# Side-chain edits in an antibody Fv designed against TusB

The target is protein TusB from Vibrionaceae.

Target sequence: MLHTVTTSPFHTQSLQSCLRYISQDDEILLLQDAVFAGLRENIWSKIIKISGVKIYLLKEDLLARGIVDKVDESFEVIDYSGFVSLSVQHEAQMKWE

Starting Fv, numbered sequentially along each chain: VH: QVQLQESGPGLVKPSETLSLTCTVSGFLEKYVSYHWVRQAPGKGLEWLGVINDEGDGHYNTPFTSRLTISVDTSKNQFSLKLSSVTAADTAVYYCARLENIVIDHWGQGTLVTVSS VL: EIVLTQSPDFQSVTPKEKVTITCRASQSVSNQLHWYQQKPDQSPKLLIKHASTLHSGIPSRFSGSGSGTDFTLTINSLEAEDAATYYCQQGGLISATFGQGTKLEIK

Predicted starting complex, target first:
């Protein structure tokens, strides 16, 4: 299953809820304001890295917010082409808003 | 398959520091974390703390004043130091690997006895 | 802090019987509850992950169920080699907690 998260973990519980429901072979893509979780030196980037969950960030949403160069280097940034590829690899998606 | 191996002294005197090292086969992986878990004789499993390859970590609350977990990526190792030990710290100490919020690999364990 | 309480603490069981072990969490853990088997003088071994997913190489007689606070490990036809201690473990985002264990002995 591909999980997409669109809201900041500083304002909603969407990312926290998503992490609590993740199962084997699931992947997570951060979209819109959720990309703020991937910035260097914040509590959520530490939480994600310690949880052992692989998370992708959408490049277009990082660029739109002017923060692409502030992303922690341990996270994988993908563009819309990468998003399409992830969507094809999974039978289902779940959106967390 | 990833392999984890604990090493260190099997005997530690009371009030001294317990020091253990876990060696990870190959390299310290990205997108995983490494854990210490202990088991006192005849007792259950007790989680001690976590570290990743970048040094981000967290300790179980009762141990925050005595526990240090560190990482050395050049040696593919992470380490545990537990200060001011007592007989209650006698246990088998395991290192473990966590991926996707589940511990999926364990070392063989090493017994540490705290005795005068 | 999340506390996991297993039941029973100990059970003497006959081969080929169905065995059920429960784990109750003090707060919801969603599906982040895992089961381990530990045989004497061995390291723990992952059986069930994310409440109900059988780990690779584990016999199909093992199954897990539950979500939220109440979880069950089932052994549908106990074998002699299943004599072990069983632990549930909750995966926090940055922590872990184990149940106190359930010891199964063969009668």
């Amino acid at each position: 299953m591909l999980h997409t998260v669109t809201t900041s973990p500083f304002h909603t519980q969407s990312l926290q809820s998503c992490l609590r429901y993740i199962s084997q072979d699931d992947e997570i893509l951060l979209l819109q304001d959720a990309v703020f979780a991937g910035l260097r030196e914040n509590i959520w980037s530490k939480i994600i890295k310690i949880s052992g969950v692989k998370i992708y960030l959408l490049k277009e949403d990082l660029l739109a917010r002017g923060i692409v160069d502030k992303v922690d280097e341990s996270f994988e940034v993908i563009d819309y082409s990468g998003f399409v590829s992830l969507s094809v690899q999974h039978e289902a998606q779940m959106k967390w808003e | 398959q990833v392999q984890l191996q604990e090493s260190g002294p099997g005997l530690v005197k009371p009030s001294e520091t317990l020091s253990l090292t876990c060696t990870v086969s190959g390299f310290l992986e990205k997108y995983v974390s490494y854990h210490w878990v202990r088991q006192a004789p005849g007792k259950g499993l007790e989680w001690l703390g976590v570290i990743n390859d970048e040094g981000d970590g967290h300790y179980n609350t009762p141990f925050t004043s005595r526990l240090t977990i560190s990482v050395d990526t050049s040696k593919n190792q992470f380490s545990l130091k537990l200060s001011s030990v007592t007989a209650a710290d006698t246990a088998v100490y395991y290192c473990a690997r966590l991926e996707n919020i589940v511990i999926d690999h364990w070392g063989q364990g090493t017994l540490v006895t705290v005795s005068s | 802090e999340i506390v996991l309480t297993q039941s029973p603490d100990f059970q003497s069981v006959t081969p080929k019987e169905k065995v059920t072990i429960t784990c109750r969490a003090s707060q919801s853990v969603s599906n982040q509850l895992h089961w381990y088997q530990q045989k004497p003088d061995q390291s723990p071994k992952l059986l069930i992950k994310h409440a109900s997913t059988l780990h690779s190489g584990i016999p199909s007689r093992f199954s897990g169920s539950g979500s939220g606070t109440d979880f069950t490990l089932t052994i549908n036809s106990l074998e002699a080699e299943d004599a072990a201690t069983y632990y549930c473990q909750q995966g926090g985002l940055i922590s872990a907690t184990f149940g106190q264990g359930t010891k199964l002995e063969i009668k």

All structures and changes in binding described here come from computation, not measurement.

## 1. Light-chain L93I

The predicted effect of L93I, in CDR-L3, on affinity is strongly detrimental. In the starting design, light-chain Leu93 rests against target Leu19, Trp44 and Ile47, a hydrophobic patch formed by helices. With isoleucine, the complex cannot be modelled reliably. Branching closer to the backbone may spoil the fit, and Leu93 is retained.

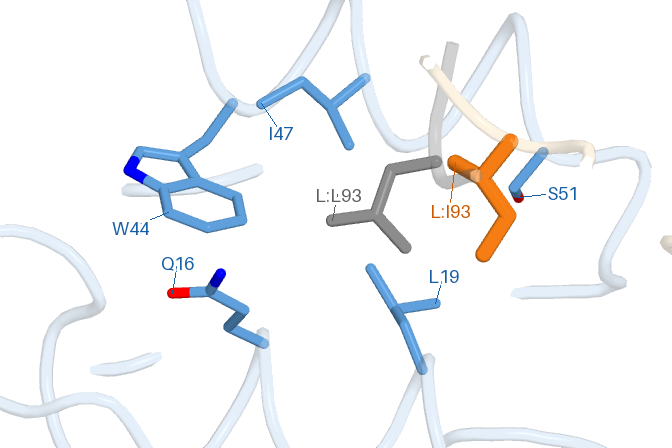
Light-chain L93I beside target Leu19, Trp44 and Ile47, with the old side chain gray, the new one orange and target residues blue. Each close-up shows one of several predicted models, with close polar atoms joined by dashes; some don't hold up in repeat predictions, and the text doesn't count them.

## 2. Light-chain N31R

The computed affinity of the N31R variant, edited in CDR-L1, comes out far ahead of the starting design. Light-chain Asn31 lies against target Tyr21 and hydrogen-bonds to its backbone. Arg31 keeps the packing but instead forms a backbone-to-backbone hydrogen bond with target Arg20, while light-chain His50 gains contact with target Gln24. The long, cationic side chain may suit the aromatic ring. N31R is carried forward.

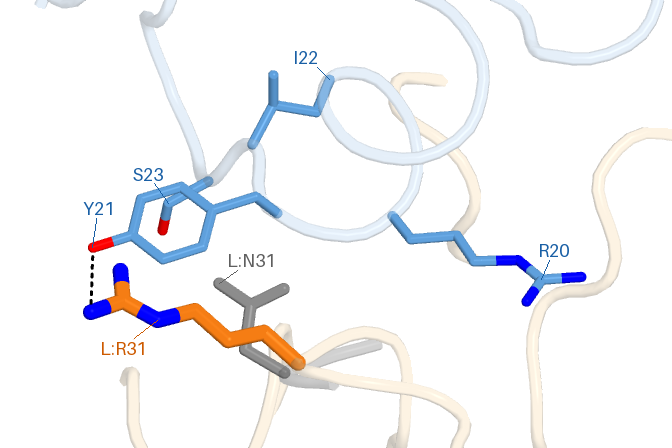
Light-chain N31R with target Arg20, Tyr21, Ile22 and Ser23.

## 3. Light-chain R31W

Judged against the best design so far, the R31W variant's modelled hold on the target is looser. Light-chain Trp31 preserves both the backbone bond to target Arg20 and the contact with Tyr21, so these alone cannot explain arginine's advantage. Light-chain Lys49 loses its packing against target Gln24, which could reflect a small shift around the rigid indole. Arg31 stays.

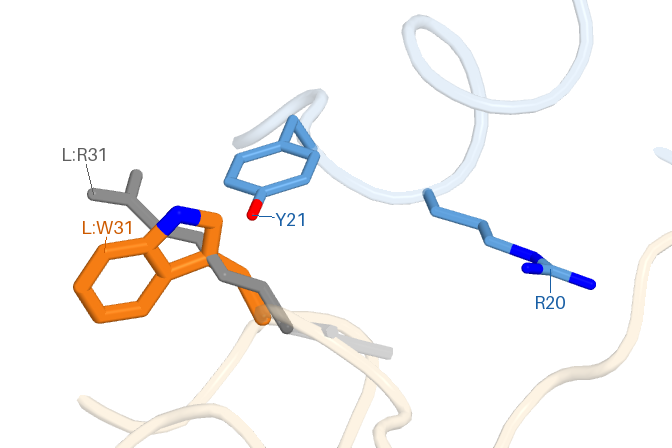
Light-chain R31W with target Arg20 and Tyr21.

## 4. Light-chain G92A

With G92A in CDR-L3, the Fv is predicted to bind much as before. Neither glycine nor alanine makes a persistent target contact here. The added methyl group seems to be accommodated without contributing, and the edit is not kept.

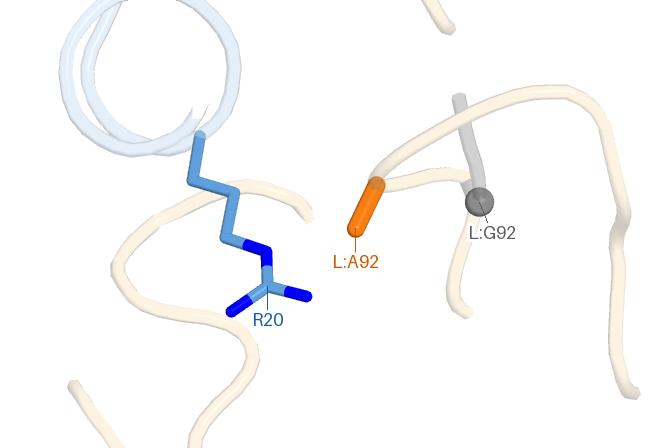
Light-chain G92A with target Arg20.

## 5. Heavy-chain D53Y

The predicted affinity of the D53Y variant, edited in CDR-H2, probably stays level with the best design so far. Heavy-chain Asp53 has no lasting contact with the target, and the much larger tyrosine only grazes target Ser74. The position appears peripheral, and Asp53 remains.

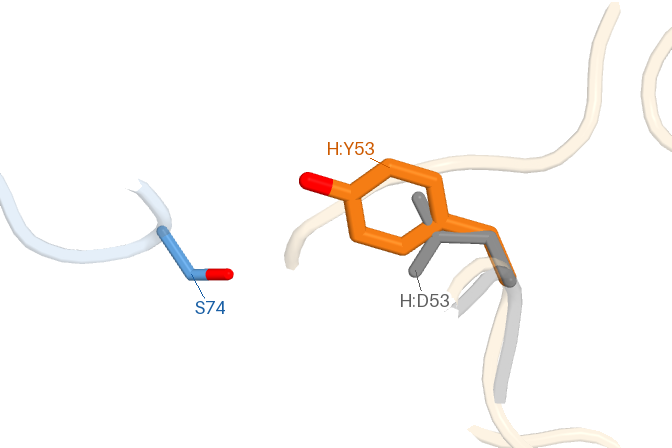
Heavy-chain D53Y with target Ser74.

## 6. Light-chain K49P

The K49P framework variant is expected to bind about as well as the best design so far. Light-chain Lys49 lies against target Gln24 and hydrogen-bonds to it, whereas proline scarcely reaches it. This polar contact apparently adds little, perhaps because water can replace it. The edit is not adopted.

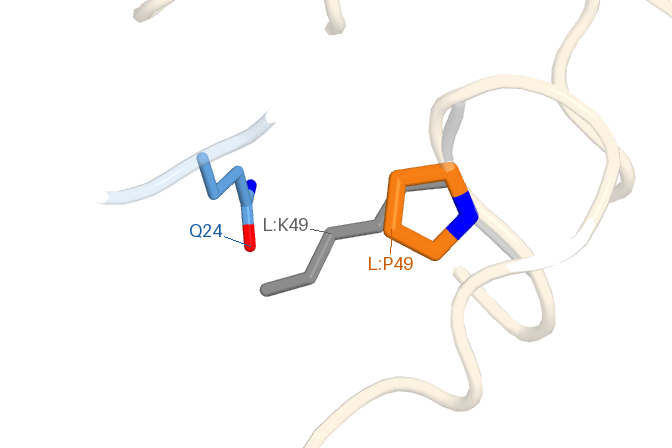
Light-chain K49P with target Gln24.

## 7. Heavy-chain Y31F and light-chain S30T

The computed effect on affinity of Y31F in CDR-H1 together with S30T in CDR-L1 is severely detrimental. Heavy-chain Tyr31 hydrogen-bonds to the backbone of target Ser74; phenylalanine, lacking the hydroxyl, simply sits against Lys54 and Ser74. Light-chain Thr30 keeps serine's packing and hydrogen bond with target Arg20.

Backbone hydrogen bonds are also lost between heavy-chain Gly57 and target Lys46, and between light-chain Arg31 and target Arg20. The missing hydroxyl, the added methyl group or both could be responsible, and neither edit is kept.

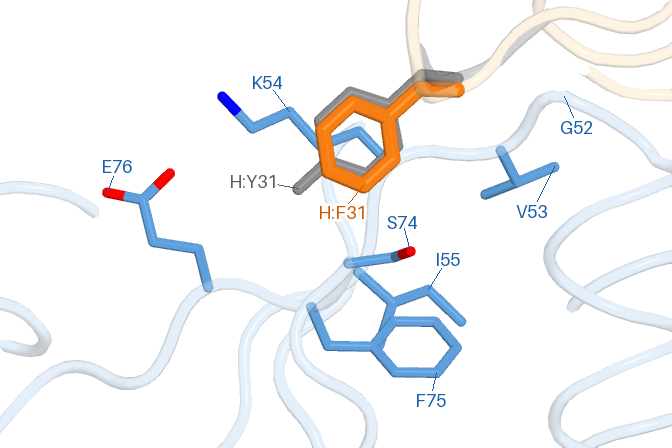
Heavy-chain Y31F with target residues including Lys54 and Ser74.

## 8. Heavy-chain D56N and light-chain L93H

Set against the best design so far, the variant combining D56N and L93H comes out behind in predicted affinity. Heavy-chain Asp56, in CDR-H2, forms a salt bridge with target Lys49 and contacts Lys46 and Ile50. Neutral asparagine only brushes Lys49 and Ile50. Light-chain His93 gives up leucine's hydrophobic patch for a marginal contact with target Arg20. Either loss could plausibly account for the decline, and both edits are dropped.

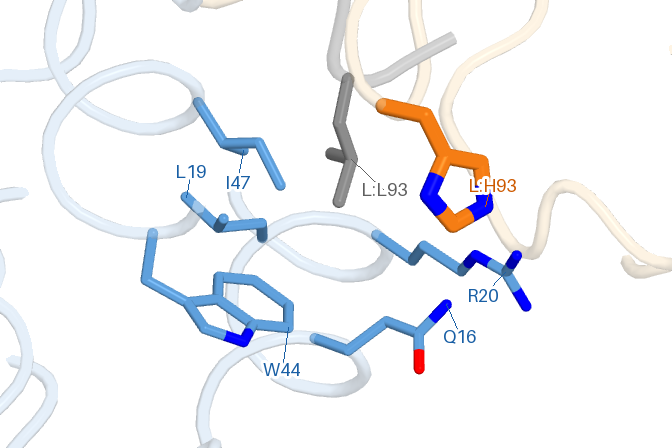
Light-chain L93H with target Leu19, Arg20, Trp44 and Ile47.

## 9. Heavy-chain N52L and light-chain Q32R

With N52L in CDR-H2 and Q32R in CDR-L1, the modelled hold on the target is far looser than that of the best design so far. Heavy-chain Asn52 hardly meets target Lys49, but light-chain Gln32 hydrogen-bonds to the backbone of target Leu19, Arg20 and Ile22. The variant yields no dependable binding arrangement. Disruption of glutamine's bonds is a reasonable suspicion, although the edits are not tested separately. Neither is retained.

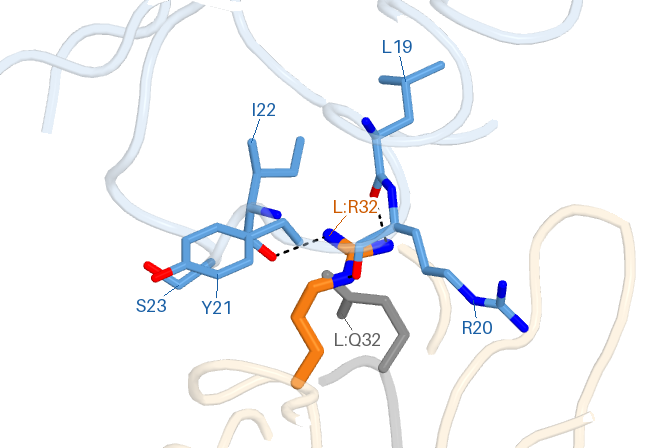
Light-chain Q32R with target residues Leu19 through Ser23.

## 10. Heavy-chain I101L and light-chain K49A

Carrying I101L in CDR-H3 and K49A in the framework, the Fv is expected to bind about as readily as before. Heavy-chain Leu101 keeps isoleucine's backbone bond to target Ser51 and its packing against Ser51 and Val53, but loses Leu19 and Ile22. Light-chain Ala49 gives up the hydrogen bond to target Gln24.

Elsewhere, heavy-chain Tyr31 and Glu54 gain packing against target Ser74 and Lys49, respectively, while heavy-chain Gly57 loses its bond to target Lys46. Gains and losses may cancel, and the edits are not carried forward.

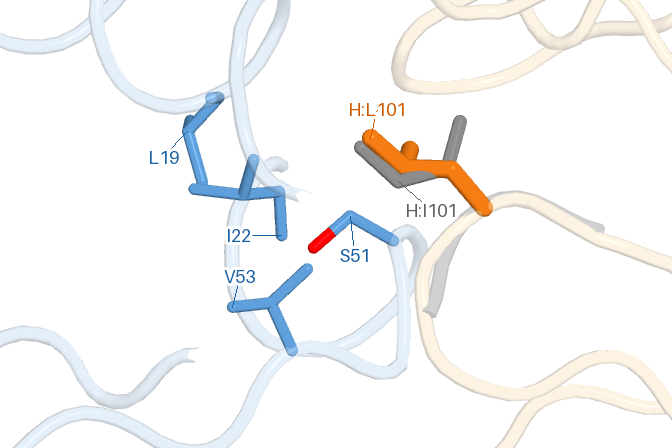
Heavy-chain I101L with target Leu19, Ile22, Ser51 and Val53.

## 11. Heavy-chain S33Y

The predicted affinity of the S33Y variant, edited in CDR-H1, sinks far below the best design so far. Heavy-chain Ser33 fits against target Ile50 and hydrogen-bonds to its backbone. With tyrosine, the Fv docks differently, placing this residue against target Gly82 and Ser85. The original site probably lacks room for the ring, and Ser33 stays.

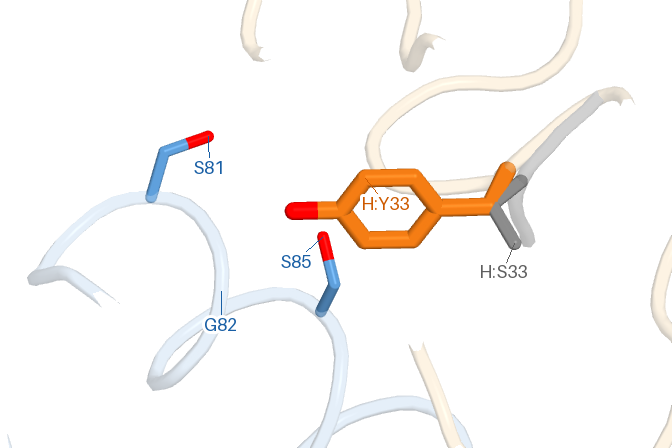
Heavy-chain S33Y with target Ser81, Gly82 and Ser85, the previous Fv superimposed on the new pose.

## 12. Heavy-chain N52S and E54D

The variant with N52S and E54D, both in CDR-H2, is predicted to bind more tightly than the best design so far. Heavy-chain Ser52, like asparagine, only skims target Lys49. Heavy-chain Asp54 preserves glutamate's salt bridge to Lys49, and now also packs against it and hydrogen-bonds to target Ser74. Heavy-chain Asp56 gains packing against the same lysine.

Shorter side chains may let the loop settle closer, even though Asp56 now joins position 54 near the like charge of target Asp72. Neither edit can be credited alone, and both are carried forward.

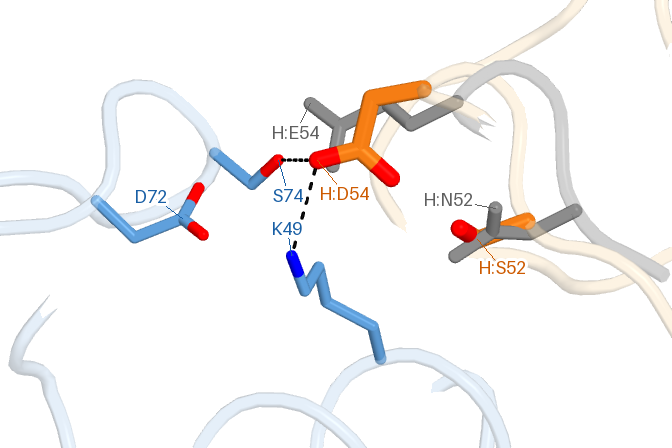
Heavy-chain N52S and E54D with target Lys49, Asp72 and Ser74.

## 13. Light-chain S30A

Essentially no effect on affinity is expected from S30A. Light-chain Ala30 loses serine's hydrogen bond to the backbone of target Arg20 but lies against both Arg20 and Tyr21. The hydroxyl appears dispensable, though removing it brings no advantage, and Ser30 remains.

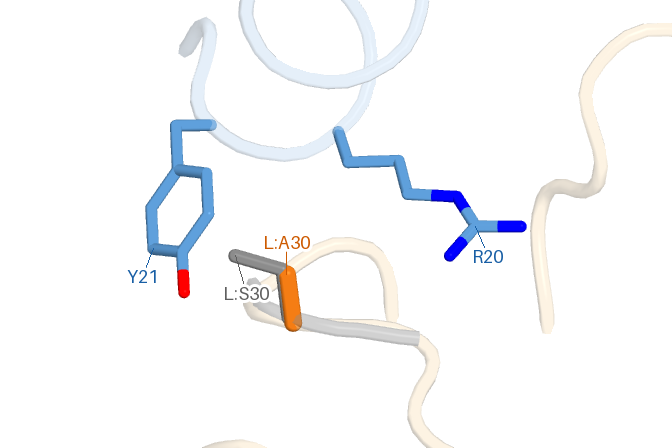
Light-chain S30A with target Arg20 and Tyr21.

## 14. Heavy-chain Y31D

The computed affinity of the Y31D variant comes out about even with the best design so far. Heavy-chain Tyr31 now rests against target Lys54, and aspartate keeps that contact while adding a salt bridge. Light-chain His50 also gains a hydrogen bond to the backbone of target Gln24. The cost of desolvating a carboxylate may offset these gains. The edit is not kept.

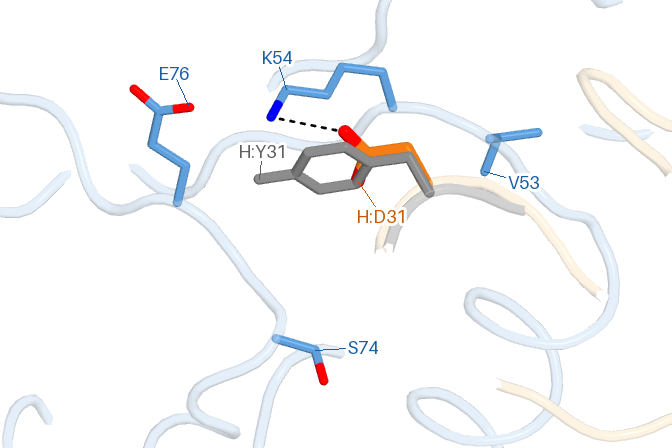
Heavy-chain Y31D with target Val53, Lys54, Ser74 and Glu76.

## 15. Heavy-chain V50I

Compared with the best design so far, the V50I variant, edited in CDR-H2, has a much looser predicted hold. Both valine and isoleucine contact target Ile50, and heavy-chain Ser52 even gains packing against target Lys49. The contacts do not explain the drop, although crowding by the extra carbon is possible. Heavy-chain Val50 is retained.

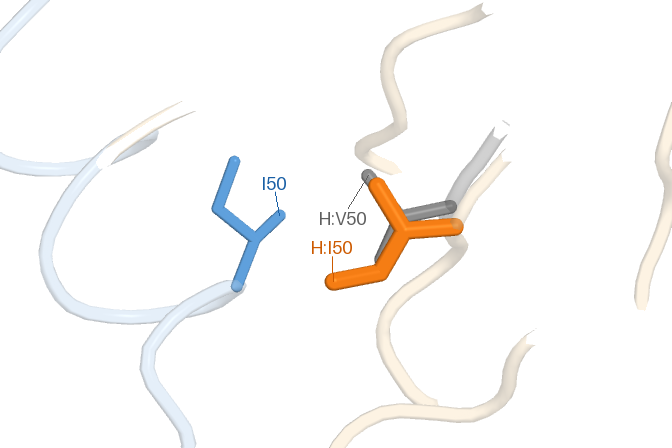
Heavy-chain V50I with target Ile50.

## 16. Light-chain S30E

With S30E, the Fv is modelled to bind about as before. Light-chain Glu30 stays against target Arg20 but loses serine's hydrogen bond and forms no salt bridge, despite the opposite charges. Heavy-chain Asn100 gains a bond to the backbone of target Gln24. The exchange appears neutral, and the edit is not adopted.

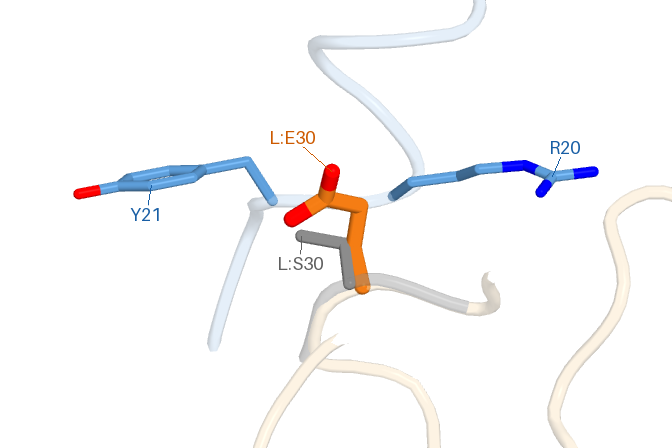
Light-chain S30E with target Arg20 and Tyr21.

## Final design and target preferences

The best design overall combines light-chain N31R with heavy-chain N52S and E54D. Its interface is modelled with confidence, and its predicted binding is far better than that of the starting Fv.

Final sequence: VH: QVQLQESGPGLVKPSETLSLTCTVSGFLEKYVSYHWVRQAPGKGLEWLGVISDDGDGHYNTPFTSRLTISVDTSKNQFSLKLSSVTAADTAVYYCARLENIVIDHWGQGTLVTVSS VL: EIVLTQSPDFQSVTPKEKVTITCRASQSVSRQLHWYQQKPDQSPKLLIKHASTLHSGIPSRFSGSGSGTDFTLTINSLEAEDAATYYCQQGGLISATFGQGTKLEIK

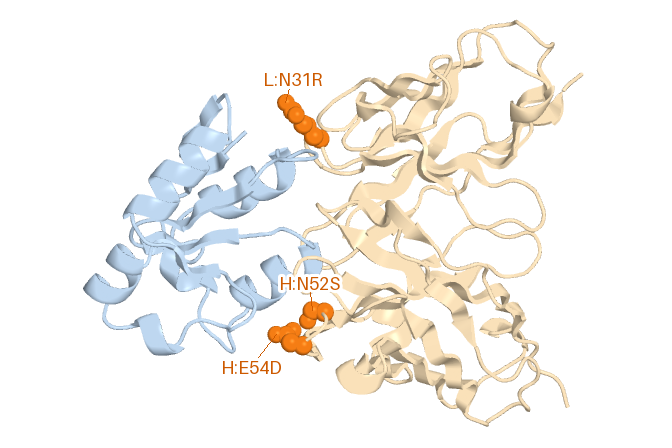
The final complex, with TusB pale blue, the Fv pale orange and the side chains that differ from the start as orange spheres.

Along target Leu19 to Ile22, the predictions favor arginine at light-chain 31 over asparagine or tryptophan, beside the backbone-binding light-chain Gln32. Around target Lys49, they favor a short-sided, acidic loop with heavy-chain Ser52, Asp54 and Asp56. Hydrophobic contact comes from light-chain Leu93 against target Leu19 and Trp44, light-chain Ile94 against target Ile47, and heavy-chain Ile101 against target Leu19, Ile22 and Val53. Target Ile50 is best met by the compact heavy-chain Ser33 and Val50.

The predictions argue against extra bulk at heavy-chain 33 or 50 and against isoleucine at light-chain 93, so even conservative edits can be costly at these packing sites. Heavy-chain 31 and 53 and light-chain 30, 49 and 92 tolerate the single edits tried, but none of those edits improves predicted binding, even when it adds a salt bridge.